The binder covered a surface of adenylate cyclase made up of exposed strand edges, a largely hydrophobic patch of helix and strand residues, and a loop near the C-terminus. The starting design, a 63-residue minibinder, met this surface with its own strands, a loop and a helix.

Target sequence: MKMTHLEIEFKTMLTKEEHDRLLQLFADITPVSQTNYYIESDQQSIRHAHMAFRVRTFKHREAELTLKIPQEVGALELNQNLTPEETENILQNNIFPAGEILETLLQKEIPIQDLKILGSLETIRYEKEDEIGLLALDESHYLGKTDFELEVEVEDFEKGKENFLDFLKQHKIDYKPGKSKIARFSENL

Starting binder: MIFKFGDYVLDVEPSIYKNGASISAYLYDKDGNEVEVPKELQNLVFSAVYKVYRYLKRELKKR

This is the structural model for those sequences.
Amino acid sequence: MKMTHLEIEFKTMLTKEEHDRLLQLFADITPVSQTNYYIESDQQSIRHAHMAFRVRTFKHREAELTLKIPQEVGALELNQNLTPEETENILQNNIFPAGEILETLLQKEIPIQDLKILGSLETIRYEKEDEIGLLALDESHYLGKTDFELEVEVEDFEKGKENFLDFLKQHKIDYKPGKSKIARFSENL
Amino acid sequence: MIFKFGDYVLDVEPSIYKNGASISAYLYDKDGNEVEVPKELQNLVFSAVYKVYRYLKRELKKR
């Protein structure tokens, strides 16, 4: 079977003023709220294994458990949908559900009993199809901070890059490639 | 895939799911801290990401 789907994203950080200007393009869009809960031990067992581990919750659909695992080239993301009960068990009791993610953590000898919720990052996201691709306008809140980003999902790298940078220029936005959400979160702990 | 630009290290990392893939890029300083991409490096970062994108596109067609 051929794997044919490759999603490419370009991202820039935004000032509040840039965000508020772009928000006008999303006037008819109902935003989606999501919250990332990052999981780690006091000994940084996840980071030391070069992994990332999180629960992502949504207001109107099932939460997701995600483990990102290093490979010889790149990373493998394991995703597992969670029932409301499984979500509550993780967030309230640090009890992880059965499945491929838990089996992987055990195989890698991660001390499951030491894993806990490190903290959360809430994102309000407006998504809209545009001529240049699928736009996502994010407002994120974490550890007393707020920041803003624009993402676009495209099908072709070269045309998508050109269109993204032209879009920023059209809207008077300087390209600011920023750090990852987890890096911004972690440096403020 | 690791790229070096002076004292900076760029990690361009494809992430593979069951039904797709994505590419993330992380720039680190000499001390291993993730940092914002300086303006003078932005085109080099795009070029590095493009190389990994072509590699990943070929690998996904094999599946």

Nothing was tested at the bench, and all structures and binding effects described here were computed. Each round made swaps in the binder, working from the best design so far, called the template.

## Round 1

With D11->N/S15->D/N43->D, predicted affinity rose sharply. On the binder's second strand, S15 had only grazed target K68 and A75, whereas D15 formed a salt bridge with K68. Positions 11 and 43 made no lasting target contact before or after, and binder Y17 and Y26 lost their packing against target E77 and S180, respectively. The new charge pair was a plausible source of the gain, though it was not tested alone. All three swaps entered the template.

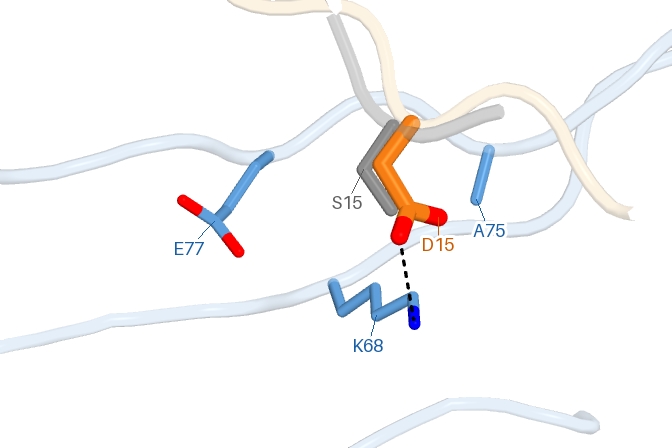
S15->D beside target K68, A75 and E77, with the old side chain gray, the new one orange and target residues blue. Each close-up shows one of several predicted models, with close polar atoms joined by dashes; some don't hold up in repeat predictions, and the text doesn't count them.

## Round 2

N11->D/D15->E/S22->A was predicted to be very damaging, and no reliable pose emerged. The swaps restored the original residue at 11, lengthened the acid that paired with target K68, and removed the hydroxyl from a third-strand serine resting against target E7. Their effects could not be separated, and the template was retained.

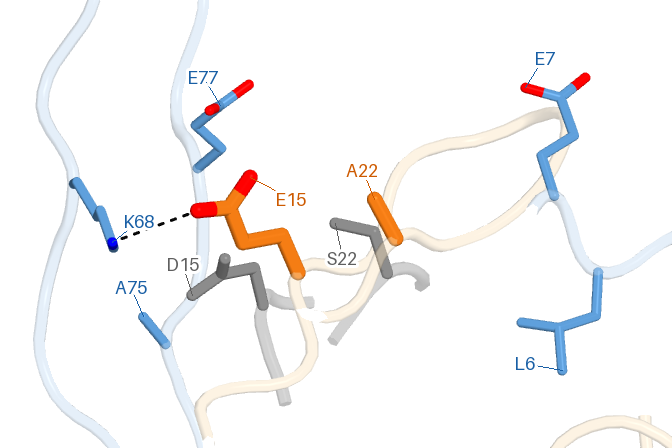
D15->E and S22->A with target L6, E7, K68, A75 and E77.

## Round 3

Predicted affinity fell steeply with P14->H/N19->E/Y50->N, whose placement was uncertain. In the template, P14 lay against target G74 and made a backbone hydrogen bond with A75, while loop residue N19 made one with target H5. The helical Y50 packed against target F157 and E158 and hydrogen-bonded to the latter. Asparagine would offer much less packing surface, but any of the swaps could have been responsible.

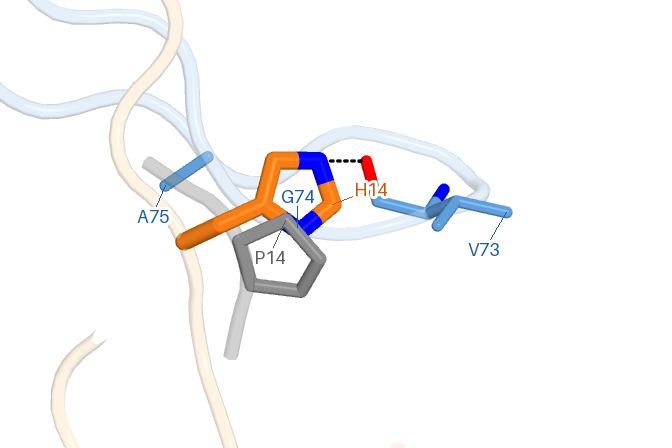
P14->H with target V73, G74 and A75.

## Round 4

A21->L was expected to hurt badly and gave no dependable pose. A21, on the third strand, had formed backbone hydrogen bonds with target H5 and E7. Such pairing brings the chains close together, so a bulkier side chain may not have fitted.

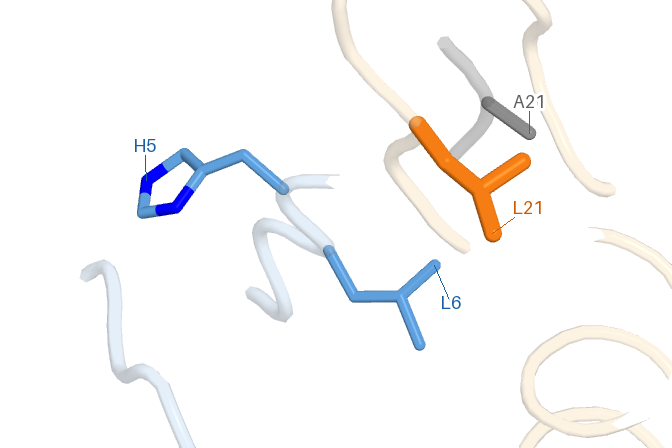
A21->L with target H5 and L6.

## Round 5

For E13->W/A21->Q/V37->I, predicted affinity dropped far below the template's, and the binder could not be placed reliably. Second-strand E13 had formed a salt bridge with target K68 and lain against G74 and A75; tryptophan could not supply that charge. Position 21 was again enlarged, as was the loop valine touching target P177, so no single cause stood out.

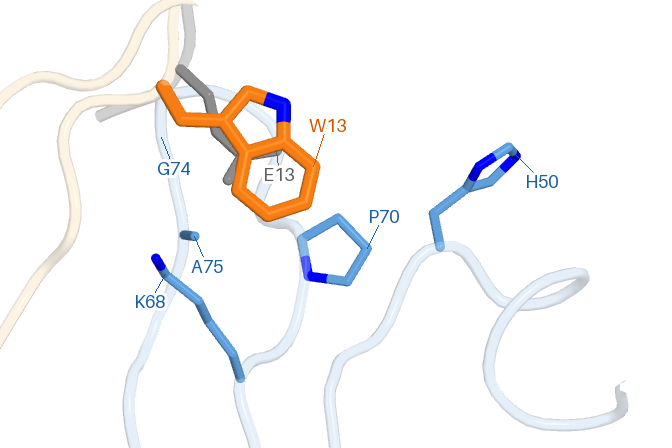
E13->W with target K68, P70, G74 and A75.

## Round 6

The single swap Q42->E was predicted to be highly damaging, leaving the pose in doubt. Q42, in the binder's helix, had rested against target Y175 and P177. Glutamate has nearly the same shape, which suggested that charge was poorly accommodated against these rings.

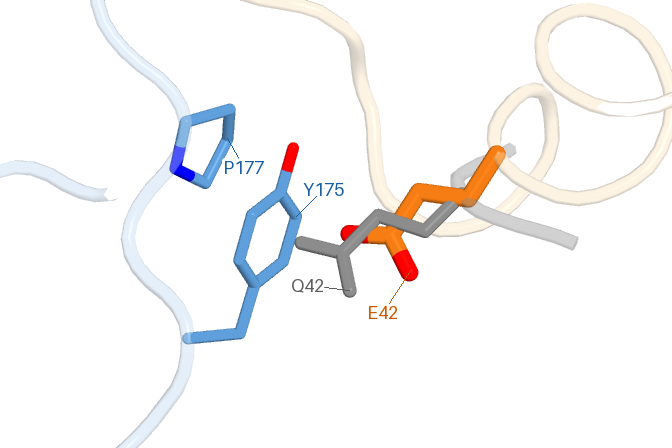
Q42->E with target Y175 and P177.

## Round 7

F46->E brought a large fall in predicted affinity. The helical F46 had packed against target F10, K161 and Y175. E46 touched F157 and formed a salt bridge with K161, but no longer reached F10 or Y175. Binder I23 and Y53 gained hydrogen bonds, while I16 lost its backbone bonds to target A75 and E77, and Y26 its bond to K68. A charge pair apparently could not replace aromatic packing here.

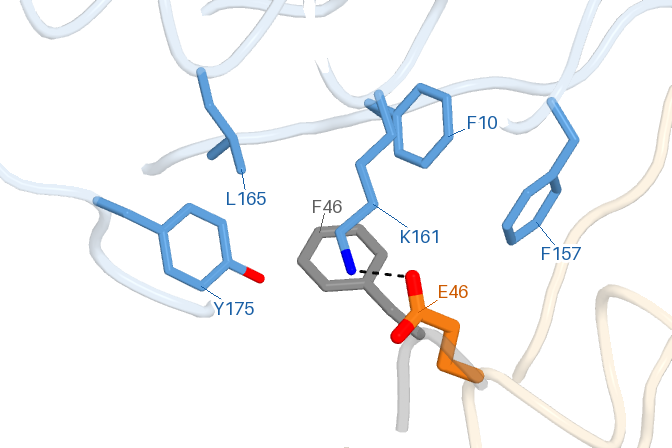
F46->E among target F10, F157, K161, L165 and Y175.

## Round 8

P14->I/Q42->S/K61->V was expected to hurt severely, with no trustworthy pose. It replaced the proline next to target G74 and shortened the side chain lying against target Y175 and P177. K61, late in the helix, had made no persistent contact. The first two swaps were the likelier causes, although neither was isolated.

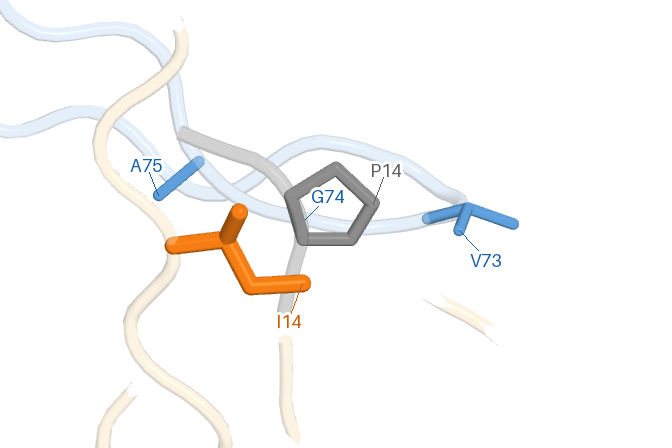
P14->I with target V73, G74 and A75.

## Round 9

Predicted affinity plunged with E34->K, and the binding mode became uncertain. Loop residue E34 had packed against target K179 and A183 and hydrogen-bonded to both the backbone and side chain of S180. Lysine cannot accept hydrogen bonds through its side chain and would bring positive charge near K179, either of which might explain the loss.

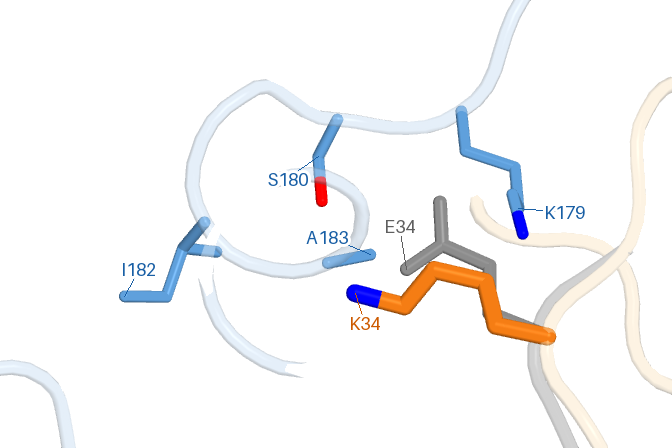
E34->K overlaid on the template's pose, with target K179, S180 and A183.

## Round 10

P14->W was predicted to be strongly damaging. W14 kept the contact with target G74 and the backbone bond to A75, and also reached V73. Binder I23, Y26 and E36 gained packing too, but E13 left target G74, and I16 lost its backbone bonds to target A75 and E77. The added surface seemed to come at the expense of strand pairing.

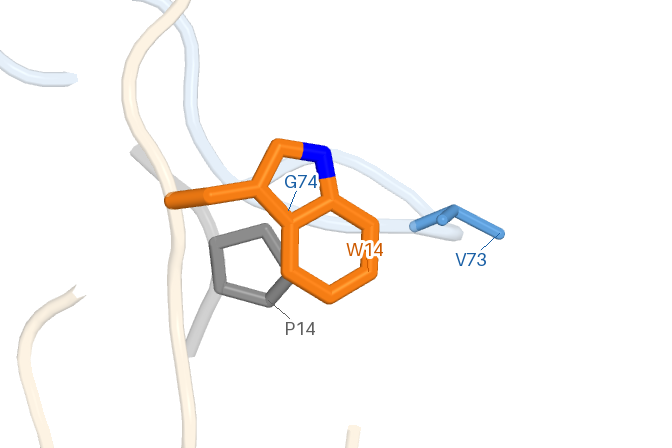
P14->W with target V73 and G74.

## Round 11

P14->Q also lowered predicted affinity greatly, and yielded no credible pose. Since histidine, isoleucine, tryptophan and glutamine had all appeared here in much poorer designs, proline's compact, rigid ring may have shaped the strand for pairing beside target G74 and A75.

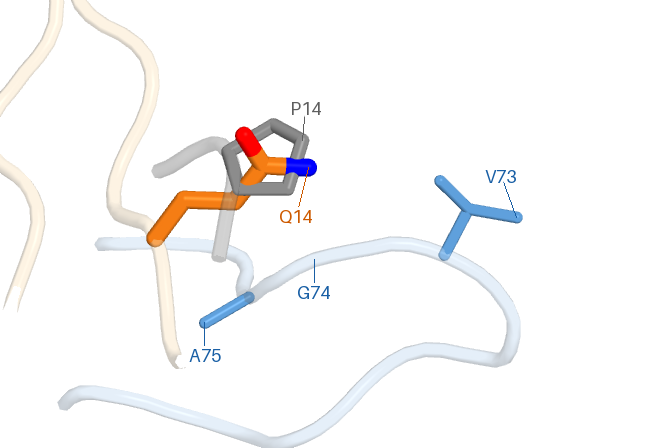
P14->Q overlaid on the template's pose, with target V73, G74 and A75.

## Round 12

N19->E/A21->W/E34->W was expected to hurt greatly, and its pose was unresolved. It altered both residues whose backbones bonded to target H5 and removed the carboxylate facing target S180. The result fitted the earlier single swaps at 21 and 34, but did not establish the role of position 19.

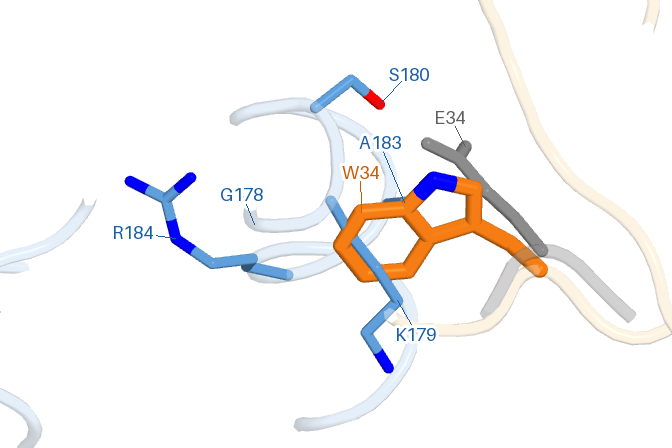
E34->W overlaid on the template's pose, with target K179, S180, A183 and R184.

## Round 13

With F46->W, predicted affinity fell, though less than with glutamate. W46 kept the contacts with target F10, K161 and Y175 and added F157. The contacts alone did not explain the decline; the site may have favored an aromatic ring of phenylalanine's size.

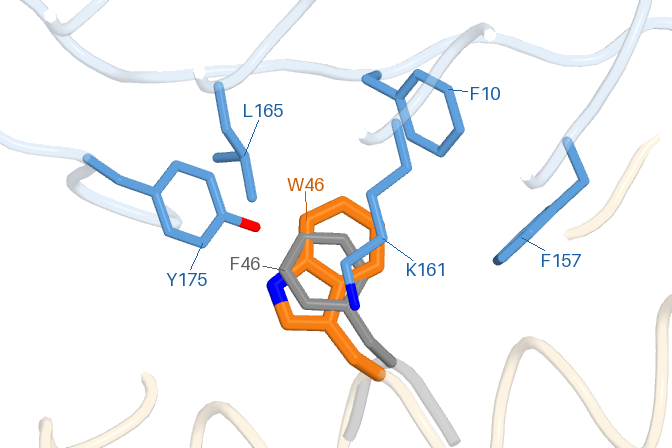
F46->W among target F10, F157, K161, L165 and Y175.

## Round 14

A steep fall in predicted affinity followed S22->A/E36->G/V37->D, again without a secure pose. S22 had lain against target E7, E36 had brushed target P177, G178 and K179, and V37 had packed on P177. Glycine could have loosened the binder's loop, and aspartate put charge at a nonpolar contact, but the effects were confounded.

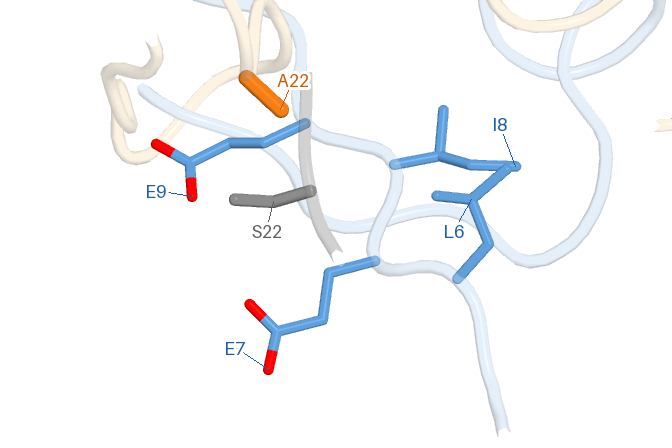
S22->A overlaid on the template's pose, with target L6, E7, I8 and E9.

## Round 15

V37->A alone was predicted to be very damaging, and the complex was not modelled with confidence. Alanine lacks the methyl branches with which valine probably covered target P177. Isoleucine and aspartate had also fared poorly, albeit alongside other swaps, consistent with a need for a closely fitting hydrophobic residue.

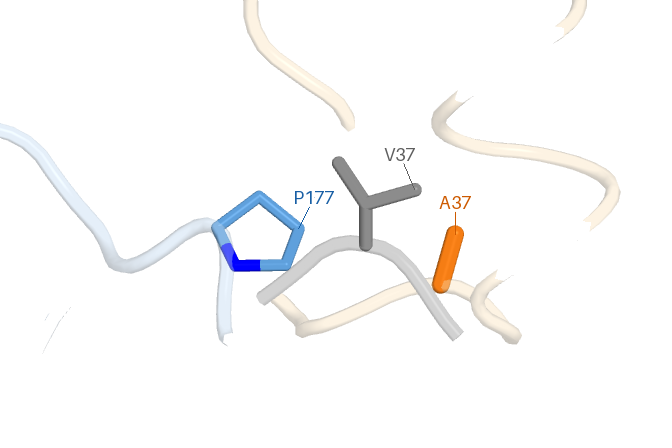
V37->A overlaid on the template's pose, with target P177.

## Round 16

S24->N was predicted to be advantageous. On the third strand, S24 had made marginal contact with target K68, whereas N24 lightly touched target K11. Elsewhere, binder F46 gained packing against target L165. The helix may have settled more snugly, but these small changes did not clearly explain the gain. The swap was carried into the template.

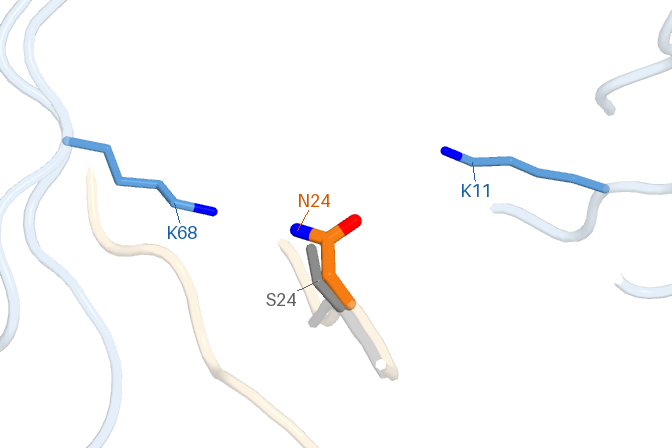
S24->N with target K11 and K68.

## Round 17

V35->A sharply reduced predicted affinity. Both the old and new loop residues only skimmed target K179, and binder Y17 gained packing against target H5, so the contacts offered no explanation. Valine may have supported the loop carrying E34 and V37. The swap was discarded.

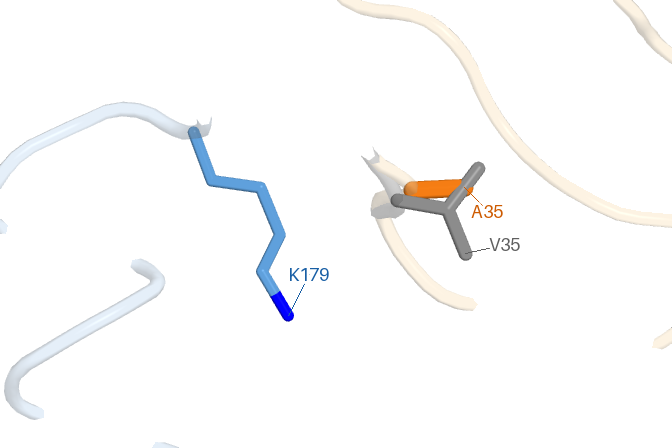
V35->A with target K179.

## Final design and target preferences

The best design came from round 16 and carried D11->N/S15->D/S24->N/N43->D. Its interface was modelled with confidence, and its predicted affinity was far above that of the starting design.

Final binder: MIFKFGDYVLNVEPDIYKNGASINAYLYDKDGNEVEVPKELQDLVFSAVYKVYRYLKRELKKR

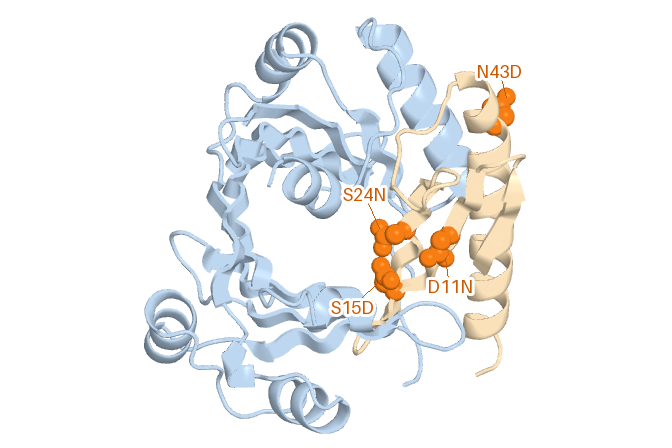
The final complex, with the target pale blue, the binder pale orange and side chains differing from the start as orange spheres.

The predictions favored backbone pairing at two target edges: binder P14 and I16 along A75 and E77, and binder N19 and A21 along H5 and E7. Proline at 14 and a small side chain at 21 suited this arrangement. The best design also presented two acids, E13 and D15, to target K68, although D15 lay near the like charge of target E77.

On the helix, the predictions favored phenylalanine at 46 against target F10, K161, L165 and Y175, and neutral glutamine at 42 against Y175 and P177. Binder V49, Y50 and Y53 covered target F157, though none was varied alone. In the binder's loop, the preferences were glutamate at 34 for target S180, valine at 37 for target P177, and valine at 35, while asparagine was preferred to serine at strand position 24. The changes to avoid were replacing P14, enlarging A21 or F46, placing acids at 42 or 46, reversing the charge at 34, and trimming either loop valine.